Researcher: The target is a YcfA family protein, with this sequence: MPAWKAIKWRELVIFLKEAGFEGPYSGGKHQYLVKGELKLTIPNPHEADISIGLLSKILKQAHISRDEWEKL

The starting nanobody, numbered sequentially rather than by an antibody scheme, is: QVQLVESGGGLVQAGGSLRLSCAASGSISSISRMGWYRQAPGKQRDFLAVILRSGWTLYADSVKGRFTISRDNAKNTAYLQMNSLKVEDTAVYYCAARLIENRFKEYWGQGTQVTVSS

Predicted starting complex, target first:
Amino acid sequence: MPAWKAIKWRELVIFLKEAGFEGPYSGGKHQYLVKGELKLTIPNPHEADISIGLLSKILKQAHISRDEWEKL
Amino acid sequence: QVQLVESGGGLVQAGGSLRLSCAASGSISSISRMGWYRQAPGKQRDFLAVILRSGWTLYADSVKGRFTISRDNAKNTAYLQMNSLKVEDTAVYYCAARLIENRFKEYWGQGTQVTVSS
């Protein structure tokens, strides 16, 4: 079973791309991805992992359930 | 299981080019991503590039503009075109892949040596 844990920014972006999002695009102060009419804002790249709490928030905004995350 | 075999490494002069190949074989249902990493002696393994089934790519800043990753999905093979090579690019280069059914399981090749001389 895939682990529900903190991940690197790169892993988050790769996952979203694998889930069909377009981007990432730079808005200057942040980055975002799109899927259909859904626009998803994500943090800028950094060395620190994306926390479980932030990951959960982002996946909720992306309409991606924990089950979908663990399948992908 | 999945086996990855890198090839194309060798000795090259600074400013030169090399093309690495990574062929995946074994029980391959579908590869979600293929990537390249490198490790110089005494250093951590560094991410270089990744390519998804869609053809989307992501590069480390250190190689952006000089290295190009590509893949042939029919052959389950990834390539790394390395141009404008520098002495600091000297390292063992590793291929990595993940399958769609388990995106947290990463398969690694044995590595291929790239040595850039001045």

Modeller: Every structure and outcome here is a computed prediction, with no binding measured.

Researcher: The first step is Leu58Gly, in the binder's CDR2, where the leucine rests against the target's Arg10. What happens?

Modeller: Predicted binding is greatly reduced, and the nanobody cannot be placed on the target with confidence. Glycine removes the side chain and loosens the backbone, so the cost may come from lost packing, added flexibility or both. The starting design remains our template.

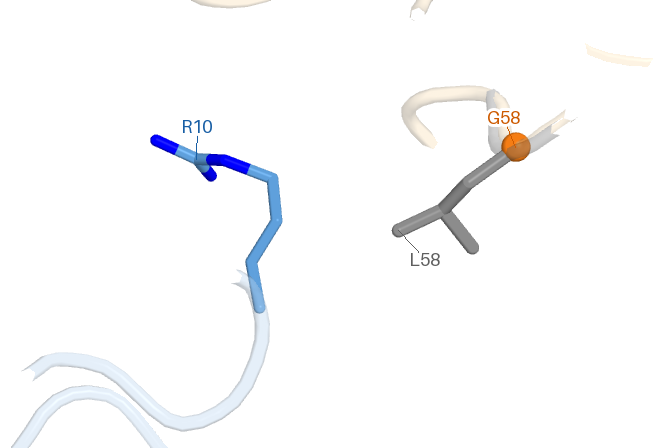
Leu58Gly laid onto the earlier pose beside target Arg10, with the old side chain gray, the new residue orange and the target's residues blue. Only one of the repeated predictions is pictured each time, with dashes for its possible hydrogen bonds; only those that persist from model to model count as bonds in the text.

Researcher: What about Arg33Leu + Arg103His? In CDR1, Arg33 forms salt bridges with target Glu11 and Glu18 and touches Ile14. In CDR3, Arg103 lies against target Phe15 and Leu72 and hydrogen-bonds to the backbone of Trp69 and Leu72.

Modeller: The pair scores far below the template, with no reliable binding arrangement. Leucine cannot form salt bridges and histidine lacks arginine's reach, so either could be responsible.

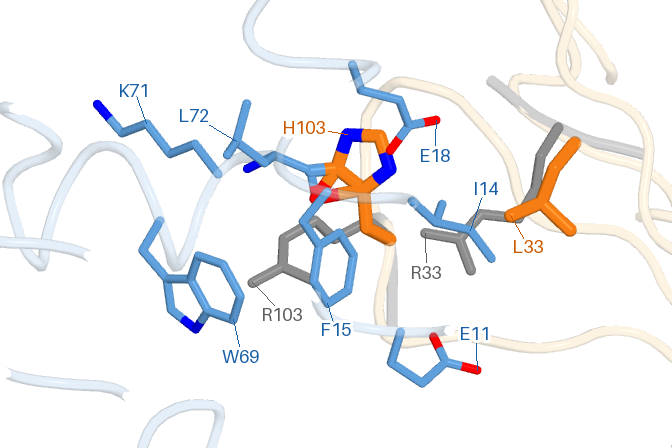
Arg33Leu + Arg103His, with target residues including Glu11, Phe15, Glu18 and Leu72.

Researcher: Next is Leu52Tyr + Ile100Arg. Leu52, in CDR2, sits against target Lys17 and Glu18, while Ile100, in CDR3, only grazes target Lys71 and Leu72.

Modeller: This ranks much lower, and its placement is uncertain. A tyrosine ring may be too bulky against the target helix, though the new charge at 100 could also matter.

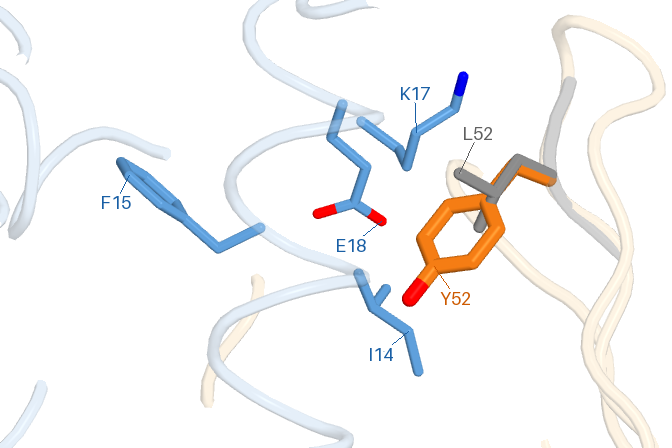
Leu52Tyr overlaid on the earlier pose, with target Ile14, Phe15, Lys17 and Glu18.

Researcher: And Leu52Glu alone, beside the same target Lys17 and Glu18?

Modeller: It is predicted to impair binding severely, and no dependable complex emerges. Glutamate might seem a partner for the lysine, but it also brings negative charge toward Glu18. The position probably needs a nonpolar group against the carbon stems of those target side chains.

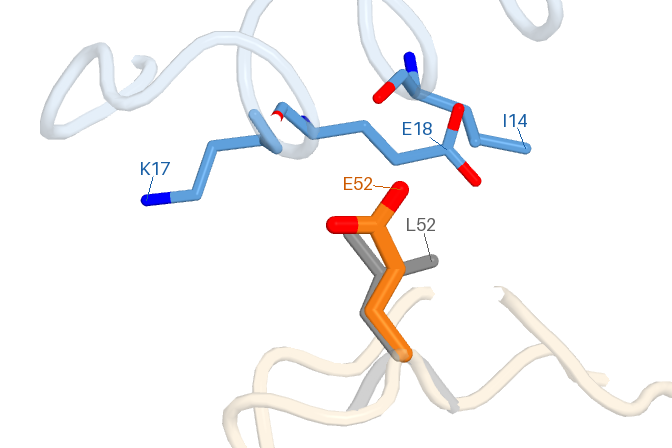
Leu52Glu overlaid on the earlier pose, with target Ile14, Lys17 and Glu18.

Researcher: How does Ile28Val + Arg33Asn fare? Both are in CDR1, where Ile28 has no consistent target contact and Arg33 bridges target Glu11 and Glu18.

Modeller: Predicted binding is improved, and both edits enter the template. Asn33 hydrogen-bonds to target Glu18, while Val28 still makes no lasting contact. The salt bridges from 33 are gone, as are the bonds from binder Arg103 to the target backbone. A compact polar residue may fit here better than a long charged one, although this step doesn't separate the two edits.

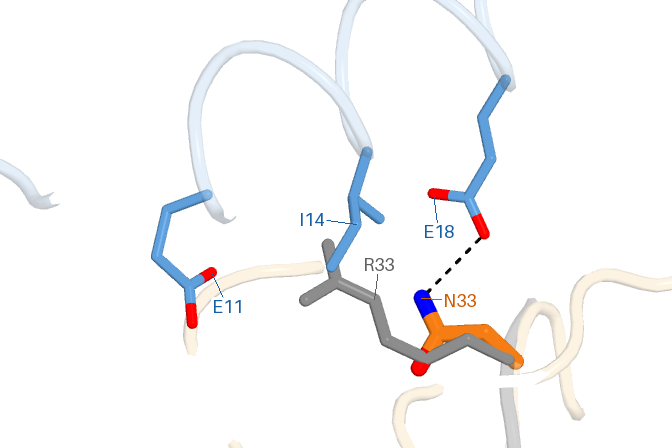
Arg33Asn, with target Glu11, Ile14 and Glu18.

Researcher: In this template, binder Leu58 touches target Trp9 as well as Arg10. What does Leu58Pro do?

Modeller: It underperforms badly in silico, leaving no trustworthy pose. Proline restricts the backbone where glycine frees it, yet both are costly, which suggests that leucine's packing is what they lack. Either could also disturb the local fold.

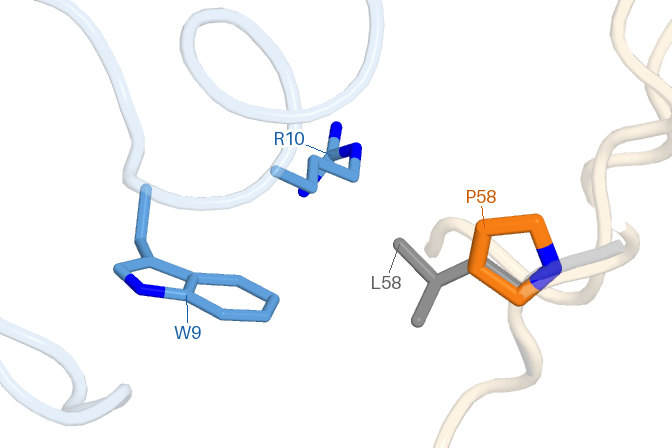
Leu58Pro superposed on the earlier pose, with target Trp9 and Arg10.

Researcher: Then comes Leu52Ile + Arg103Trp. Leu52 now contacts target Ile14, Lys17 and Glu18. Arg103 lies against target Phe15 and Leu72, with a salt bridge to Glu18 and a backbone hydrogen bond to Leu72.

Modeller: The pair scores above the template, and both edits are kept. Ile52 stays against target Lys17 and Glu18. Trp103 spreads over target Glu11, Ile14, Phe15 and Leu72 and hydrogen-bonds to Glu18. Nearby, binder Trp56 gains target Ile14, and binder Phe104 trades target Glu70 for Leu72. Tryptophan plausibly suits this patch by combining a broad nonpolar face with a hydrogen-bond donor, but the gain belongs to the pair.

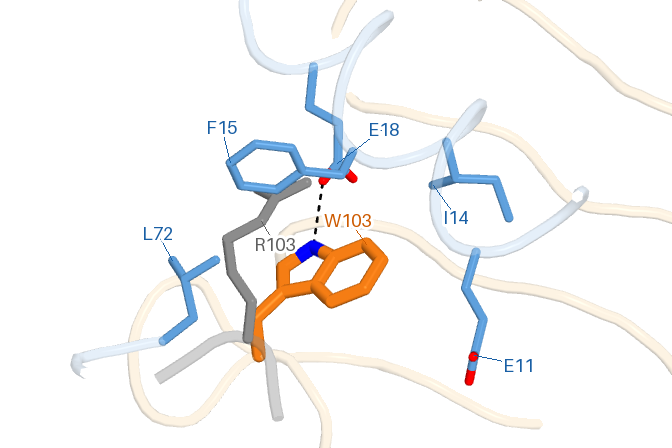
Arg103Trp, with target Glu11, Ile14, Phe15, Glu18 and Leu72.

Researcher: What about Phe104Trp, next door in CDR3? The phenylalanine rests on target Trp69 and Leu72.

Modeller: That ranks lower. Trp104 keeps both contacts and adds target Pro2, Ile7 and Glu11, so the contacts don't explain the loss. Touching more of the target need not mean fitting it better.

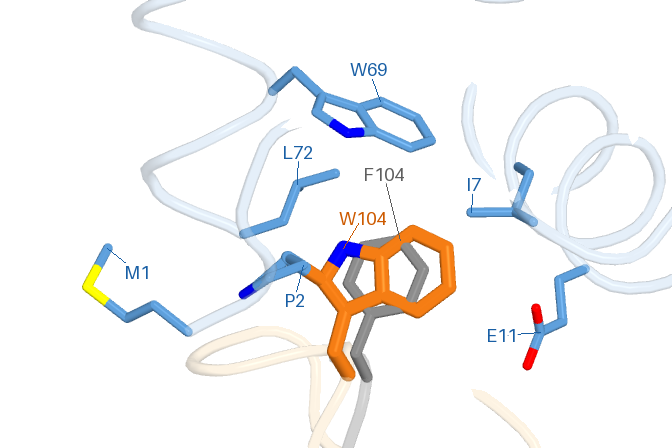
Phe104Trp, with target residues including Pro2, Ile7, Glu11, Trp69 and Leu72.

Researcher: And Ile52Leu + Phe104Arg? That restores leucine beside target Lys17 and Glu18 and replaces the ring on target Trp69 and Leu72.

Modeller: Predicted binding is reduced. Leu52 has the same partners as isoleucine, but binder Trp56 loses target Ile14. Arg104 touches target Met1, Ala3 and Leu72 and hydrogen-bonds to the backbone of Trp69 and Leu72. Those bonds may not repay the lost aromatic packing, though either edit could contribute.

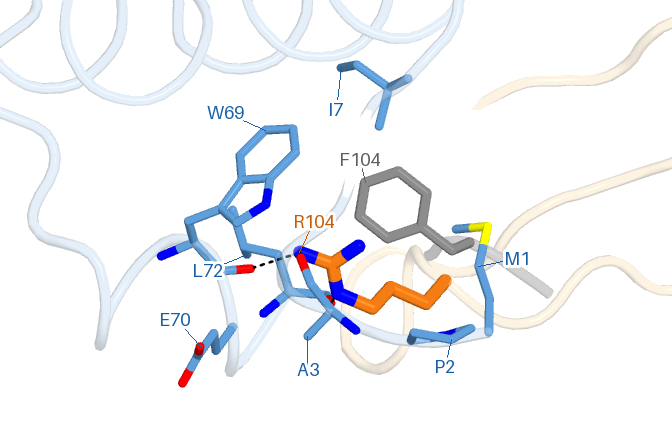
Phe104Arg, with target residues including Met1, Ala3, Trp69 and Leu72.

Researcher: Asn33Tyr changes the CDR1 residue that hydrogen-bonds to target Glu18. How does it compare?

Modeller: It scores far below the template. Tyr33 leans on target Ile14 and makes no bond to Glu18. Binder Trp103 also loses its bond to that glutamate, and binder Trp56 its contact with Ile14, so the large ring seems to unsettle its neighbours.

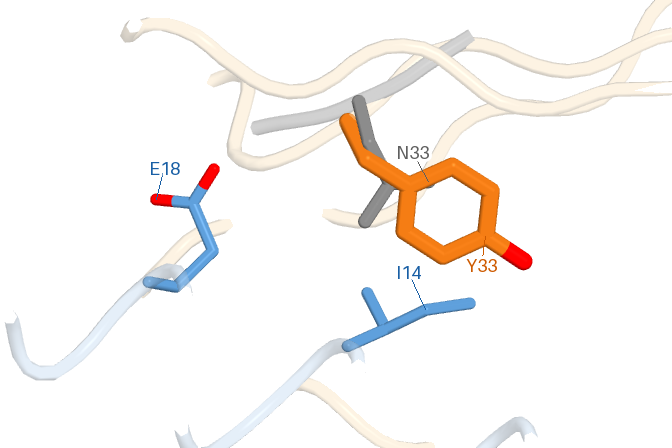
Asn33Tyr, with target Ile14 and Glu18.

Researcher: Next is Asn102Arg in CDR3, where the asparagine only brushes target Leu72.

Modeller: This outperforms the template in silico and is carried forward. Arg102 makes just glancing contact with target Met1 and Leu72, so no clear interaction accounts for the gain. Longer-range attraction to acidic groups on the target is possible, but that is a guess.

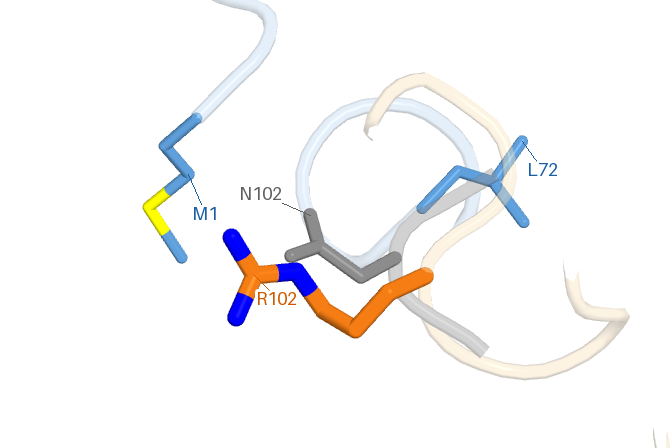
Asn102Arg, with target Met1 and Leu72.

Researcher: What follows from Ile52Phe + Trp103Arg? Ile52 meets target Lys17 and Glu18, and Trp103 covers the target patch around Phe15 while bonding to Glu18.

Modeller: Predicted binding is sharply reduced, with no convincing placement. Arginine at 103 was compatible with a defined pose in earlier templates, so crowding by the ring at 52 may add to the cost of removing tryptophan.

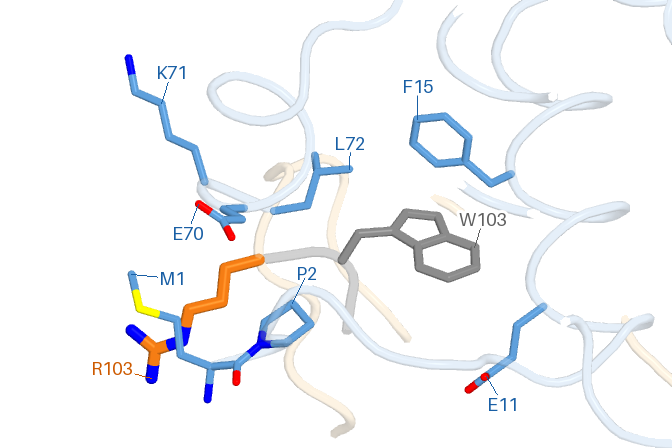
Trp103Arg laid onto the earlier pose, with target residues including Glu11, Phe15 and Leu72.

Researcher: Consider Asn33Lys + Leu58Tyr. Asn33 touches and hydrogen-bonds to target Glu18, and Leu58 lies against target Trp9 and Arg10.

Modeller: The variant ranks far lower, and how it would dock is unclear. Lysine could in principle pair with the glutamate, but both new side chains are larger than those they replace and may not fit. Their effects can't be separated.

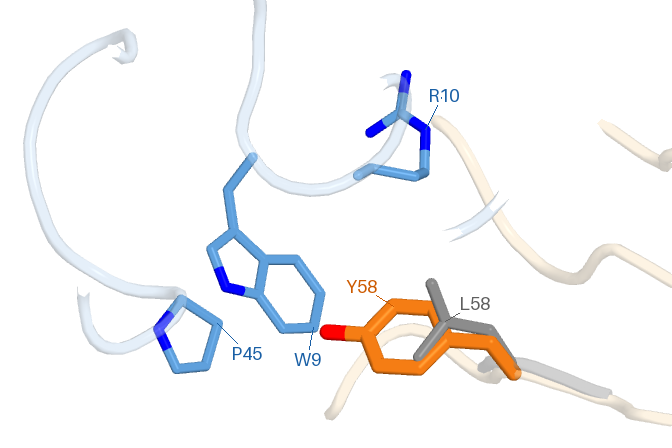
Leu58Tyr laid onto the earlier pose, with target Trp9, Arg10 and Pro45.

Researcher: How about Asn33Glu + Phe104Arg? Asn33 has its bond to target Glu18, and Phe104 now contacts target Pro2, Trp69 and Leu72.

Modeller: Together they are predicted to impair binding. Glu33 touches target Ile14 and makes a backbone hydrogen bond to Glu18, but the two negative charges sit close. Arg104 bonds to the target backbone at Trp69, Glu70 and Leu72. Binder Arg53 picks up target Glu18, while binder Trp103 gains target Trp69 but loses Ile14 and its bond to Glu18. Repulsion and the disturbed tryptophan may outweigh the new bonds.

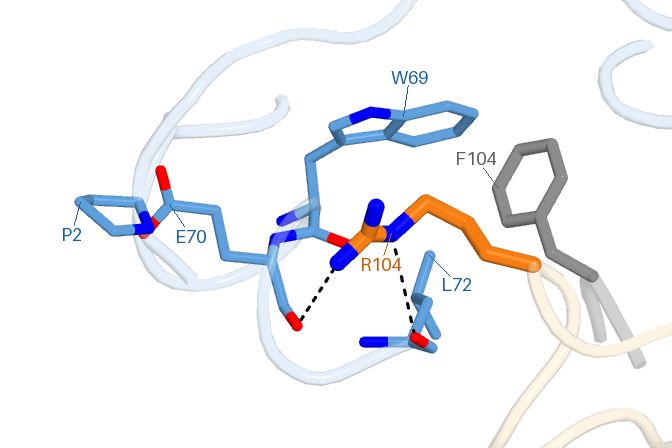
Phe104Arg, with target Pro2, Trp69, Glu70 and Leu72.

Researcher: Ile52Lys + Trp103Ile alters the contact with target Lys17 and Glu18, along with the ring spanning target Glu11, Ile14, Phe15 and Leu72. What is predicted?

Modeller: It underperforms by a wide margin and has no well-defined pose. Lysine may be repelled by target Lys17, and isoleucine offers neither tryptophan's breadth nor its side-chain donor. Either could explain the result.

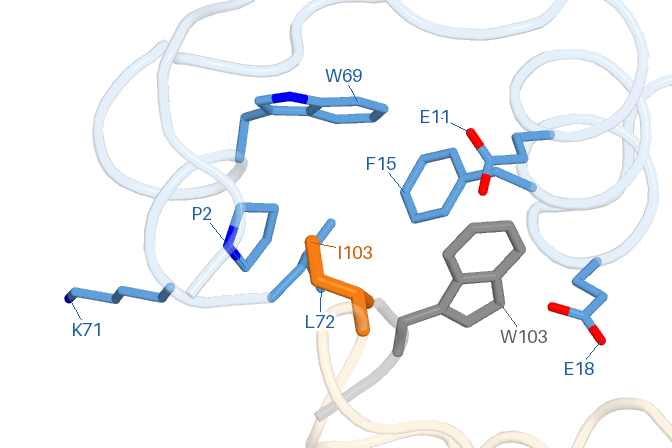
Trp103Ile superposed on the earlier pose, with target residues including Glu11, Phe15, Glu18 and Leu72.

Researcher: And Ile52Glu + Phe104Leu, where the isoleucine faces target Lys17 and Glu18 and the phenylalanine meets target Pro2, Trp69 and Leu72?

Modeller: That scores far below the template, again without a reliable complex. Glutamate at 52 was already very costly by itself in the starting design, so this says little about leucine at 104.

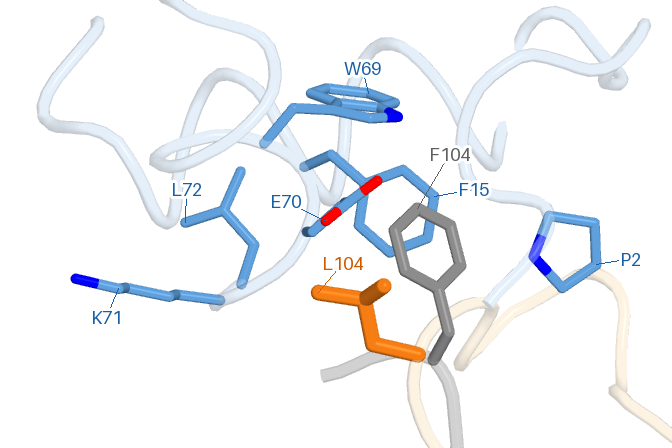
Phe104Leu, with target residues including Pro2, Trp69 and Leu72.

Researcher: Trp103Tyr swaps one aromatic donor for another, at the position covering target Glu11, Ile14, Phe15 and Leu72 and bonding to Glu18. Where does it rank?

Modeller: Lower than the template. Tyr103 touches target Phe15, Glu18 and Leu72 and hydrogen-bonds to the backbone of Ile14 and Phe15. It gives up the Glu11 contact and the Glu18 bond, and binder Asn33 no longer presses against that glutamate. This single edit suggests that tryptophan's wider ring and the placement of its donor suit the patch better.

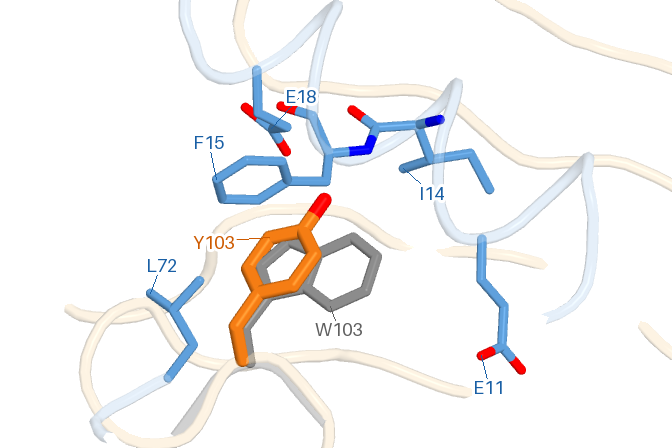
Trp103Tyr, with target Glu11, Ile14, Phe15, Glu18 and Leu72.

Researcher: What of Asn33Gln + Ile52Leu? It lengthens the amide bonded to target Glu18 and moves the branch in the side chain beside target Lys17 and Glu18.

Modeller: Predicted binding is greatly reduced. Gln33 hardly engages target Ile14 or Glu18, and the hydrogen bond is gone. Leu52 keeps its partners, though binder Trp56 loses target Ile14. Since leucine served in earlier templates, the longer amide is the likelier cause, but it isn't tested alone.

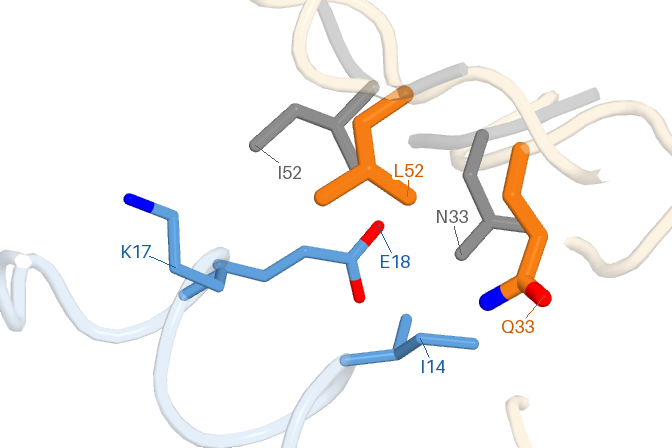
Asn33Gln + Ile52Leu, with target Ile14, Lys17 and Glu18.

Researcher: Now take Ser32Asp + Glu101Asp. Ser32, in CDR1, just skims target Glu18, and Glu101, in CDR3, is in marginal contact with target Lys71 and Leu72.

Modeller: The pair ranks much lower, and the nanobody adopts a different pose. Asp32 forms a salt bridge with target Lys17, while Asp101 has no persistent partner. An acid near target Glu18 may encourage the shift, so the new salt bridge could come at the expense of the wider fit.

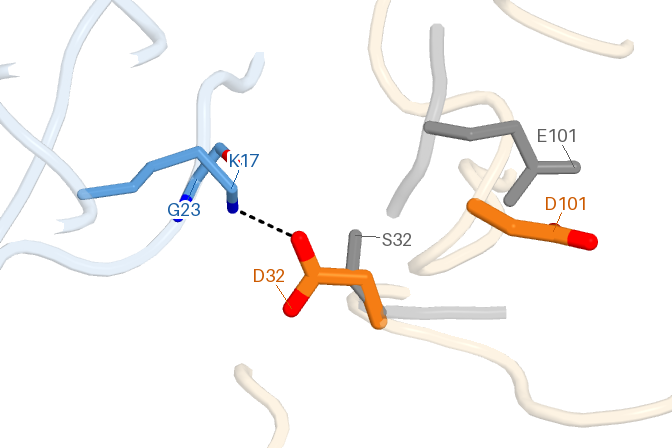
Ser32Asp + Glu101Asp, with the old binder laid onto the new pose beside target Lys17 and Gly23.

Researcher: Which design is best overall?

Modeller: The one carrying Ile28Val + Arg33Asn + Leu52Ile + Asn102Arg + Arg103Trp. It ranks far above the start, and its interface is predicted with confidence. Its sequence is: QVQLVESGGGLVQAGGSLRLSCAASGSVSSISNMGWYRQAPGKQRDFLAVIIRSGWTLYADSVKGRFTISRDNAKNTAYLQMNSLKVEDTAVYYCAARLIERWFKEYWGQGTQVTVSS

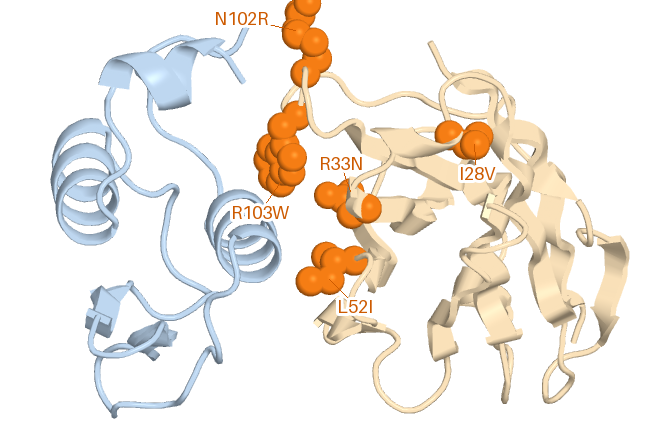
The final complex, with the target pale blue, the binder pale orange and side chains that differ from the start as orange spheres.

Researcher: So what does this target want from a binder?

Modeller: The predictions favor close nonpolar packing along the target helix from Trp9 to Glu18, with neutral hydrogen-bond donors reaching Glu18. Binder Asn33 and Trp103 supply those donors, and the tryptophan also covers the patch around target Phe15. Medium aliphatic side chains are preferred at binder positions 52 and 58, and phenylalanine at 104 against target Pro2, Trp69 and Leu72. Arginine at 102 helps for reasons the contacts leave open.

Binder Phe47, Val50 and Trp56 complete the packing, and binder Arg98 pairs with target Glu11, though no step tests these.

The predictions disfavor glycine or proline at 58, glutamate at 52, tyrosine at 33 or 103, and tryptophan at 104. Paired edits also argue, less directly, against longer or acidic residues at 33, rings or lysine at 52, and arginine at 104. On this target, an extra contact or salt bridge is no assurance of better predicted binding, especially if it disturbs the fit around Glu18.